Interviewer: The target is 6-carboxy-5,6,7,8-tetrahydropterin synthase from Novosphingobium: MTKALTGASAILQVAHTGPDGRLHGHTYEVTGWWEGEPCAVEMQARLQSWLEKFDHQSLPPRMSRAEDIGRQCMMALGCTAVDVNRPLERLYARIEP

The starting antibody Fv, numbered sequentially along each chain, is: VH: EVQLVESGGGLVQPGGSLRLSCAASEFTLSTYRISWVRQAPGKGLEWVSVIYRGGSTSYADSVKGRFTISRDSSKNTLYLQMNSLRAEDTAVYYCARLLPFWGPDYWGQGTLVTVSS VL: DIQMTQPPSPLFASVGDRVTITCRASQSVLEFLAWYQQKPGKAPKLLIYKIDTQESGVPSRFSGSGSETEFTLTISSLQPDDFATYYCQQHYTYMITFGQGTKVEIK

The predicted pose of the binder on its target:
Amino acid sequence: MTKALTGASAILQVAHTGPDGRLHGHTYEVTGWWEGEPCAVEMQARLQSWLEKFDHQSLPPRMSRAEDIGRQCMMALGCTAVDVNRPLERLYARIEP
Amino acid sequence: EVQLVESGGGLVQPGGSLRLSCAASEFTLSTYRISWVRQAPGKGLEWVSVIYRGGSTSYADSVKGRFTISRDSSKNTLYLQMNSLRAEDTAVYYCARLLPFWGPDYWGQGTLVTVSS
Amino acid sequence: DIQMTQPPSPLFASVGDRVTITCRASQSVLEFLAWYQQKPGKAPKLLIYKIDTQESGVPSRFSGSGSETEFTLTISSLQPDDFATYYCQQHYTYMITFGQGTKVEIK
């Protein structure tokens, strides 16, 4: 029997001070994946709403890495898996149980 | 100056239906998430439902399949259609505006729904 | 689901007391924790958001503290107007969840 995962993505734009002391902006593409075939549009609304808490702000220390963002997203939204990507930089993180 | 005013509460028999309204003023409903939150007599606050800015909805398990949240942008009014009502649905129902960082920042005064034989 | 747990109600206190109300979340809610005051027959009123930031017009005797899973509302010197029920509330997830409330009553 195949299992289906429902995916939804949204954009998170943040700023932080890099190792060089300069303020940098980053754009993350965050994708949540859920079991149980929930409505994808509903899951996207939940994801978008959650990401708005952090948008255009400095991330909390517990979310400073892409993997941390993914762990928090998984815990907050009940995803089975989360991708946290910076596609323009070709950097990818995936969080699984 | 932001105001939310609930109406439509009343006495209804188990299995019956009721529609609540929440009229908003001094802000546009569709630019915020809006929730219904209820409080049974002498009990705490329980989240019921939310409508997102884009029109998608989510429900607490206790009401899923029986309650429907909706809005009419032309009237700047939120609705809660409650079907198959049970005694445990007896509560004061509040509508509340949600902010991303703070959660509910403005609440209406509430409207009482009593489900009784 | 995140469960929010508050101490047993009621909590008895006298005017002038320092009152501390605790709230524990079943998992981290980061900084997305608020406190509400509710008096009989009234809607809840926001007191503190983002753990420790006072809402406009809230008396300075109300303060919040904590992090992640454990949070405290403190009333430094209880006034007659402060006898009410206090709720903690998380808004970290898509659901908003309240503690069961802690009623502060006159001793």

Designer: Every structure and binding effect we discuss is computed rather than measured.

Interviewer: What does light-chain Y94L do in the first round?

Designer: It underperforms the starting design in silico. The tyrosine, in CDR-L3, rests against target R46, while leucine also reaches target S49, W50 and L77. However, heavy-chain Y52 loses touch with target A45 and R46, and heavy-chain S58 loses its hydrogen bond to target E42. Those losses may outweigh the local gain.

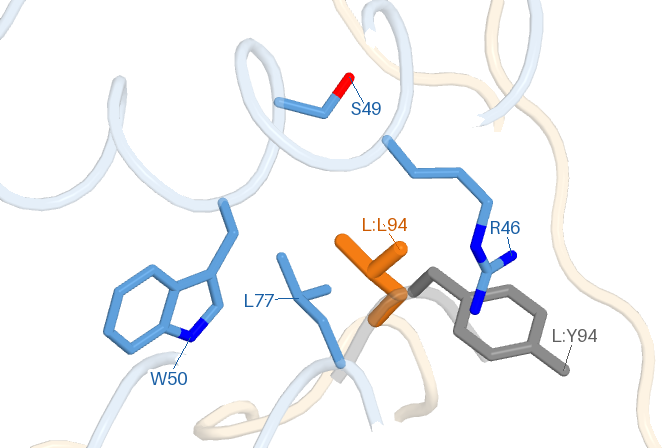
Light-chain Y94L, with the old side chain gray, the new one orange, and target R46, S49, W50 and L77 blue. Each close-up shows one of several predicted models, with close polar atoms joined by dashes; the discussion ignores those that don't recur across predictions.

Interviewer: And light-chain Y92F, in the same loop?

Designer: The calculation favors it, so it becomes the parent sequence. Removing the hydroxyl gives up hydrogen bonding to target Q72, but the ring now lies against Q72 and M75 as well as W50 and A76. The backbone hydrogen bond to target W50 survives. This largely nonpolar helical patch seems to suit a plain aromatic ring.

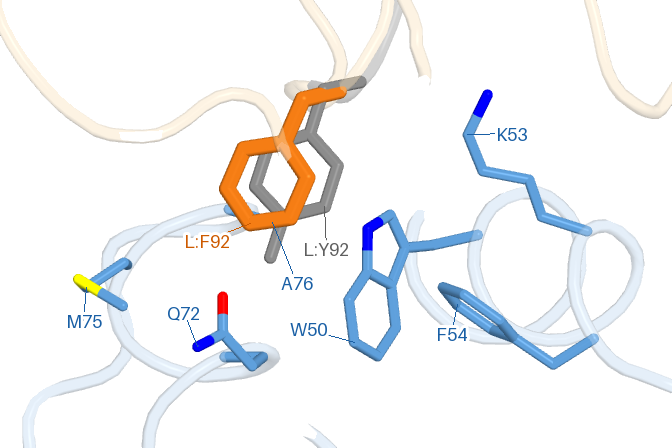
Light-chain Y92F among target W50, K53, F54, Q72, M75 and A76.

Interviewer: What about heavy-chain L29V?

Designer: Predicted binding is about the same, and the change is not kept. Neither side chain at this CDR-H1 position makes lasting contact with the target, which may be why shortening it matters little.

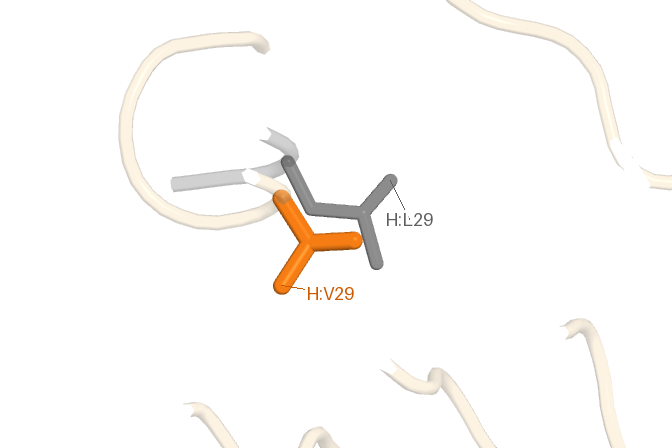
Heavy-chain L29V, with no target residue near enough to draw.

Interviewer: How does heavy-chain S56R fare?

Designer: It is expected to be a weaker binder than the parent sequence. The CDR-H2 serine only grazes target V41, E42 and A45. Arginine instead lies along target Q48, S49 and E52, hydrogen bonding to Q48 and forming a salt bridge with E52. But the antibody shifts, heavy-chain R53 loses its own bridge to that glutamate, and heavy-chain Y52 leaves target A45 and R46. The new charge pair appears to displace an existing one.

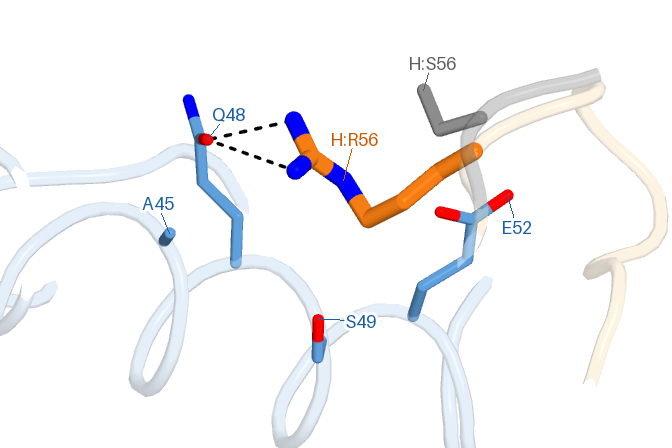
Heavy-chain S56R near target A45, Q48, S49 and E52, with the old binder overlaid on the new pose.

Interviewer: What happens with heavy-chain Y52D?

Designer: The calculation disfavors it. This CDR-H2 tyrosine covers target A45, R46 and S49 along a helix, whereas aspartate meets S49 and E52. The pose moves, and heavy-chain S58 loses its hydrogen bonds to target E42 and R46. Trading a broad ring for a small acid beside a target glutamate probably costs more than new contacts elsewhere return.

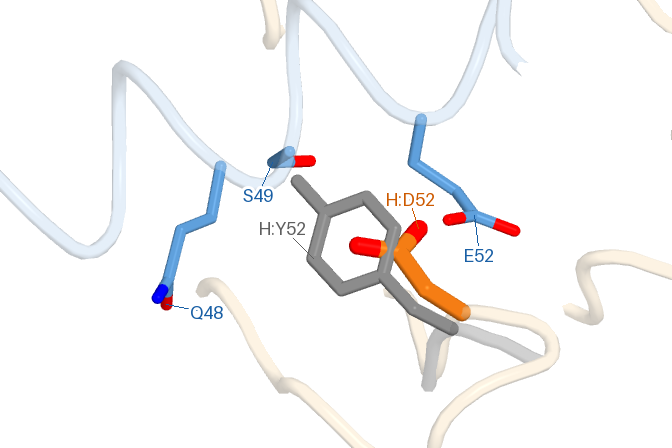
Heavy-chain Y52D near target Q48, S49 and E52, with the old binder overlaid on the new pose.

Interviewer: And light-chain Y94T?

Designer: It underperforms by a wide margin in silico. Threonine keeps the contact with target R46 and adds W50, but light-chain F92 no longer rests against that tryptophan, and heavy-chain S58 loses its hydrogen bond to target R46. A short, polar side chain may support the neighboring contacts poorly.

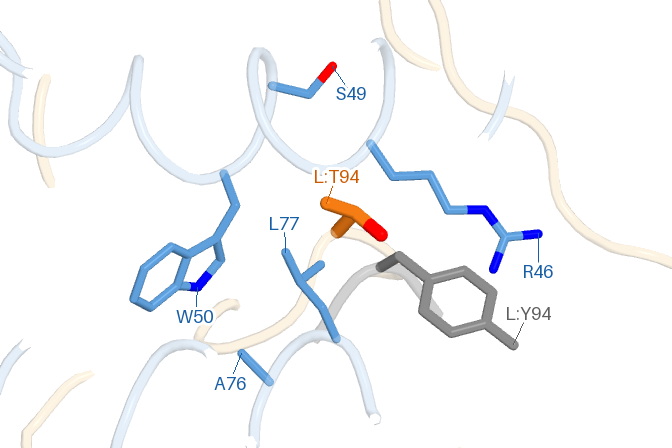
Light-chain Y94T with target R46, S49, W50, A76 and L77.

Interviewer: What does heavy-chain R33Q do?

Designer: Weaker binding is expected. The CDR-H1 arginine hydrogen bonds to target S49, while glutamine leans on target K53 and bonds to its backbone. The antibody repositions, pulling heavy-chain Y52 off target A45 and R46 and breaking the salt bridge between heavy-chain R53 and target E52. Arginine may help hold the original alignment.

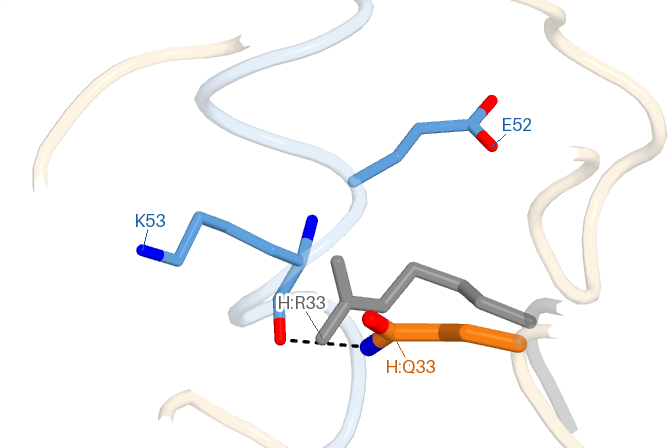
Heavy-chain R33Q near target E52 and K53, with the old binder overlaid on the new pose.

Interviewer: How about light-chain S28T?

Designer: The calculation finds little difference, so serine stays. This CDR-L1 residue just brushes target R62, and threonine adds only a glancing touch on target M75. Heavy-chain F101 loses contact with target E52, with no evident net cost.

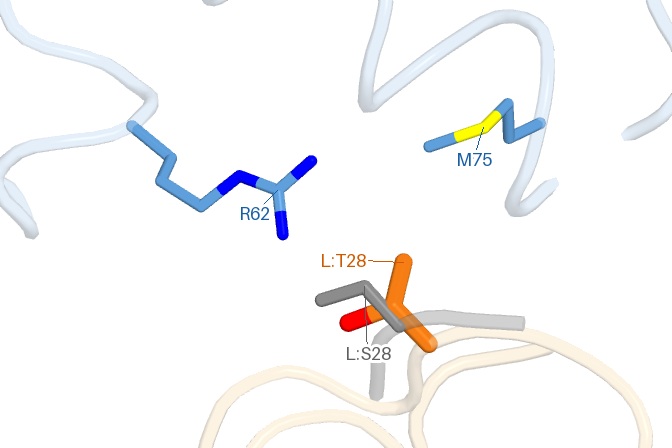
Light-chain S28T beside target R62 and M75.

Interviewer: What comes of light-chain T93V?

Designer: It is strongly disfavored by the calculation. Threonine sits against target A76, but with valine the complex has no reliably predicted arrangement, so contacts cannot explain the result. Since the side chains are similar in shape, the hydroxyl may matter, perhaps for the conformation of CDR-L3.

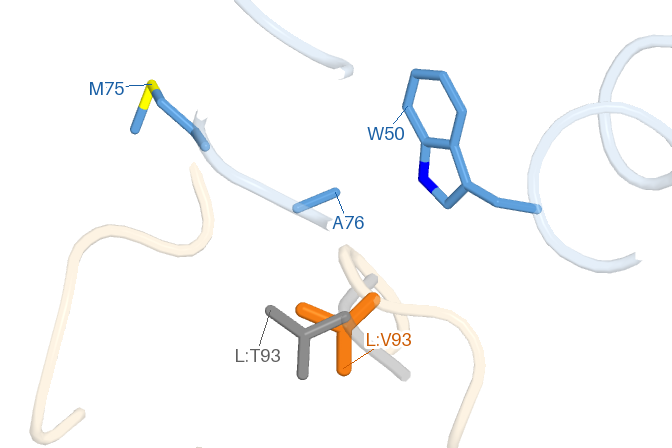
Light-chain T93V with target W50, M75 and A76.

Interviewer: And heavy-chain R33S?

Designer: It underperforms the parent sequence in silico. The hydrogen bond to target S49 goes, and serine finds no stable partner. As with glutamine, the pose shifts: heavy-chain Y52 slides toward target E52 and K53, and heavy-chain R53 loses its salt bridge. That repetition supports a positioning role for the arginine.

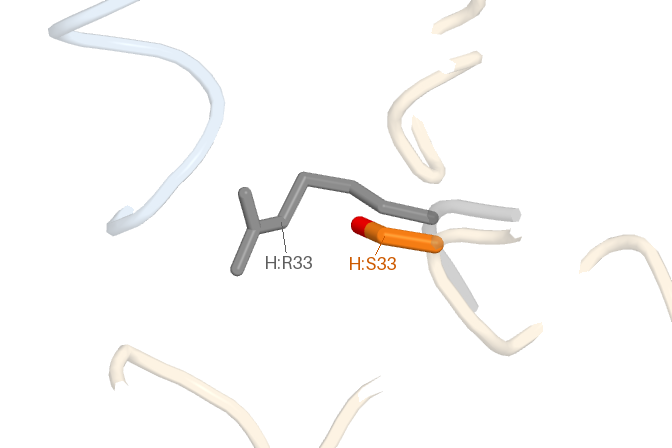
Heavy-chain R33S, with the old binder overlaid on the new pose and no target residue near enough to draw.

Interviewer: What does the round with light-chain F92S show?

Designer: This is expected to be a much weaker binder. Serine retains the backbone hydrogen bond to target W50 but loses the ring's packing against W50, Q72, M75 and A76. New hydrogen bonds, from light-chain Q27 to the target M75 backbone and light-chain Y94 to target R46, apparently cannot replace that nonpolar contact.

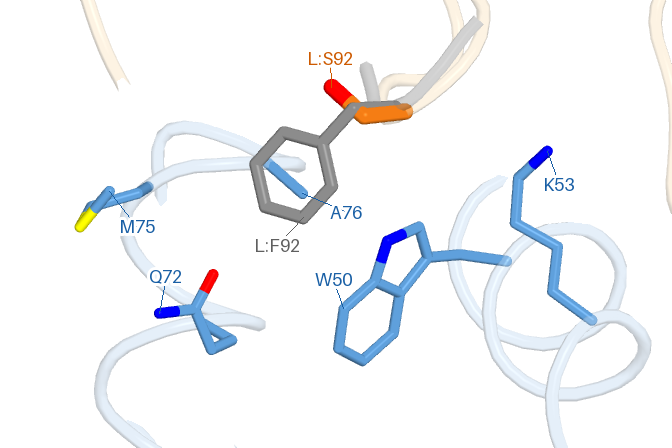
Light-chain F92S among target W50, K53, Q72, M75 and A76.

Interviewer: How does light-chain Y94I compare?

Designer: It is disfavored by the calculation. Isoleucine still touches target R46 and adds L77, while light-chain H91 gains a hydrogen bond to target K53. These contacts don't explain the decline, though a branched side chain may fit against arginine less well than a flat ring.

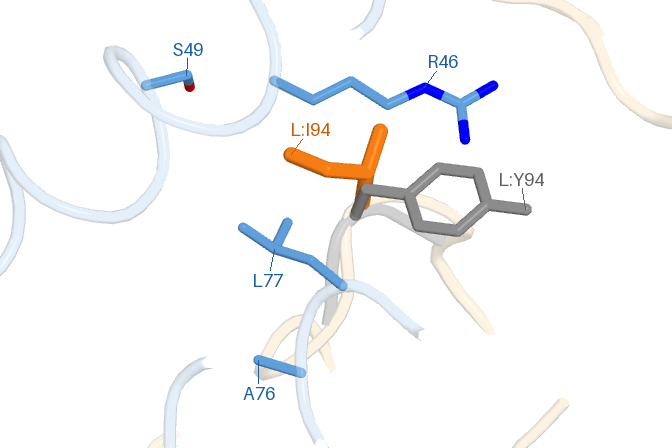
Light-chain Y94I with target R46, S49, A76 and L77.

Interviewer: What about heavy-chain F101Q?

Designer: It outperforms the parent sequence in silico and is carried forward alongside light-chain Y92F. In CDR-H3, phenylalanine lies against target E52 and K53. Glutamine stays against K53 while hydrogen bonding to its backbone and to target Q57, and heavy-chain P100 also settles against that lysine. This polar stretch seems to reward an amide, which offers hydrogen bonds the ring cannot.

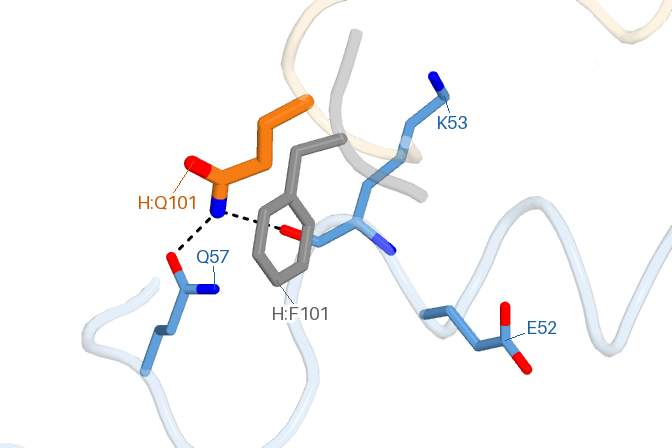
Heavy-chain F101Q beside target E52, K53 and Q57.

Interviewer: And light-chain Y94R, on that parent sequence?

Designer: The calculation disfavors it heavily. Arginine still lies against target R46, now bringing positive charges together. Heavy-chain Y52 loses target A45 and R46, and heavy-chain S58 loses its bond to target E42. Repulsion plausibly adds to the cost of removing the ring.

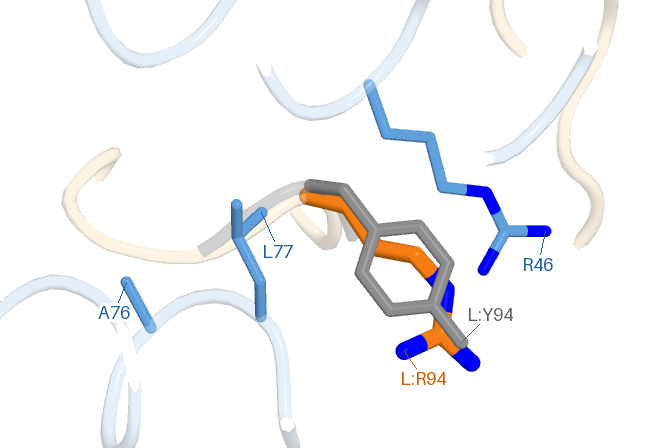
Light-chain Y94R with target R46, A76 and L77.

Interviewer: What happens with heavy-chain S56V?

Designer: It comes out about level in silico and is not adopted. Valine turns serine's faint touches on target V41, E42 and A45 into closer packing, and light-chain Y94 reaches target L77. A small side chain seems acceptable here, but the extra contact brings no clear predicted benefit.

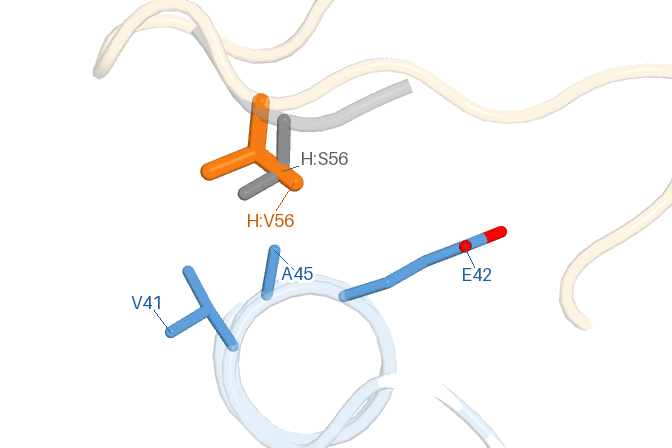
Heavy-chain S56V beside target V41, E42 and A45.

Interviewer: How does light-chain Y94F fare?

Designer: Expected binding is essentially unchanged, so tyrosine stays. Phenylalanine rests against target R46 just as tyrosine does, although heavy-chain P100 loses its packing against target K53. Given the results for leucine, isoleucine, threonine and arginine, the aromatic ring appears to matter much more than the hydroxyl.

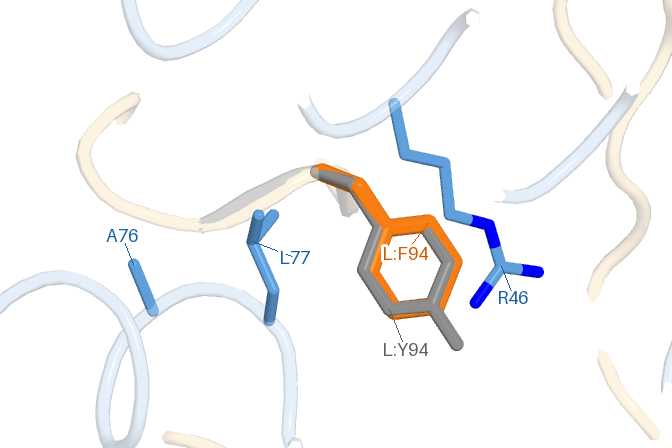
Light-chain Y94F with target R46, A76 and L77.

Interviewer: Which design is best overall?

Designer: The one combining light-chain Y92F and heavy-chain F101Q: VH: EVQLVESGGGLVQPGGSLRLSCAASEFTLSTYRISWVRQAPGKGLEWVSVIYRGGSTSYADSVKGRFTISRDSSKNTLYLQMNSLRAEDTAVYYCARLLPQWGPDYWGQGTLVTVSS VL: DIQMTQPPSPLFASVGDRVTITCRASQSVLEFLAWYQQKPGKAPKLLIYKIDTQESGVPSRFSGSGSETEFTLTISSLQPDDFATYYCQQHFTYMITFGQGTKVEIK

It is expected to be a much stronger binder than the starting design, with moderate confidence in the modelled interface.

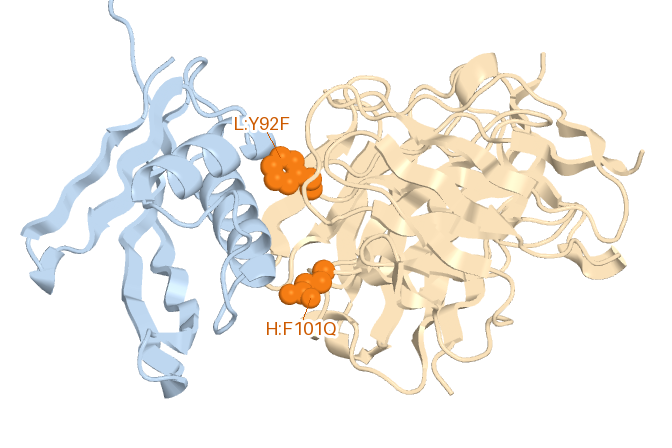
The whole final complex, with the target pale blue, the binder pale orange, and light-chain F92 and heavy-chain Q101 as orange spheres.

Interviewer: So what does this target want from a binder?

Designer: The predictions favor aromatic rings in CDR-L3: phenylalanine at light-chain 92 against target W50, Q72, M75 and A76, and tyrosine or phenylalanine at light-chain 94 against target R46. Between them, they prefer threonine to valine. Near target K53 and Q57, they favor a hydrogen-bonding glutamine at heavy-chain 101.

They also favor keeping heavy-chain R33 and the ring of heavy-chain Y52, in a pose where heavy-chain R53 pairs with target E52 and heavy-chain S58 bonds to target E42 and R46. That preference for R33 comes despite its closeness to positively charged target K53. Light-chain L30, F32, E68 and H91 and heavy-chain P100 complete the modelled interface, though no round tests alternatives there.

The calculations argue against removing those rings, placing arginine at light-chain 94, or adding a long, charged side chain at heavy-chain 56. They repeatedly disfavor new contacts that come at the expense of the existing pose.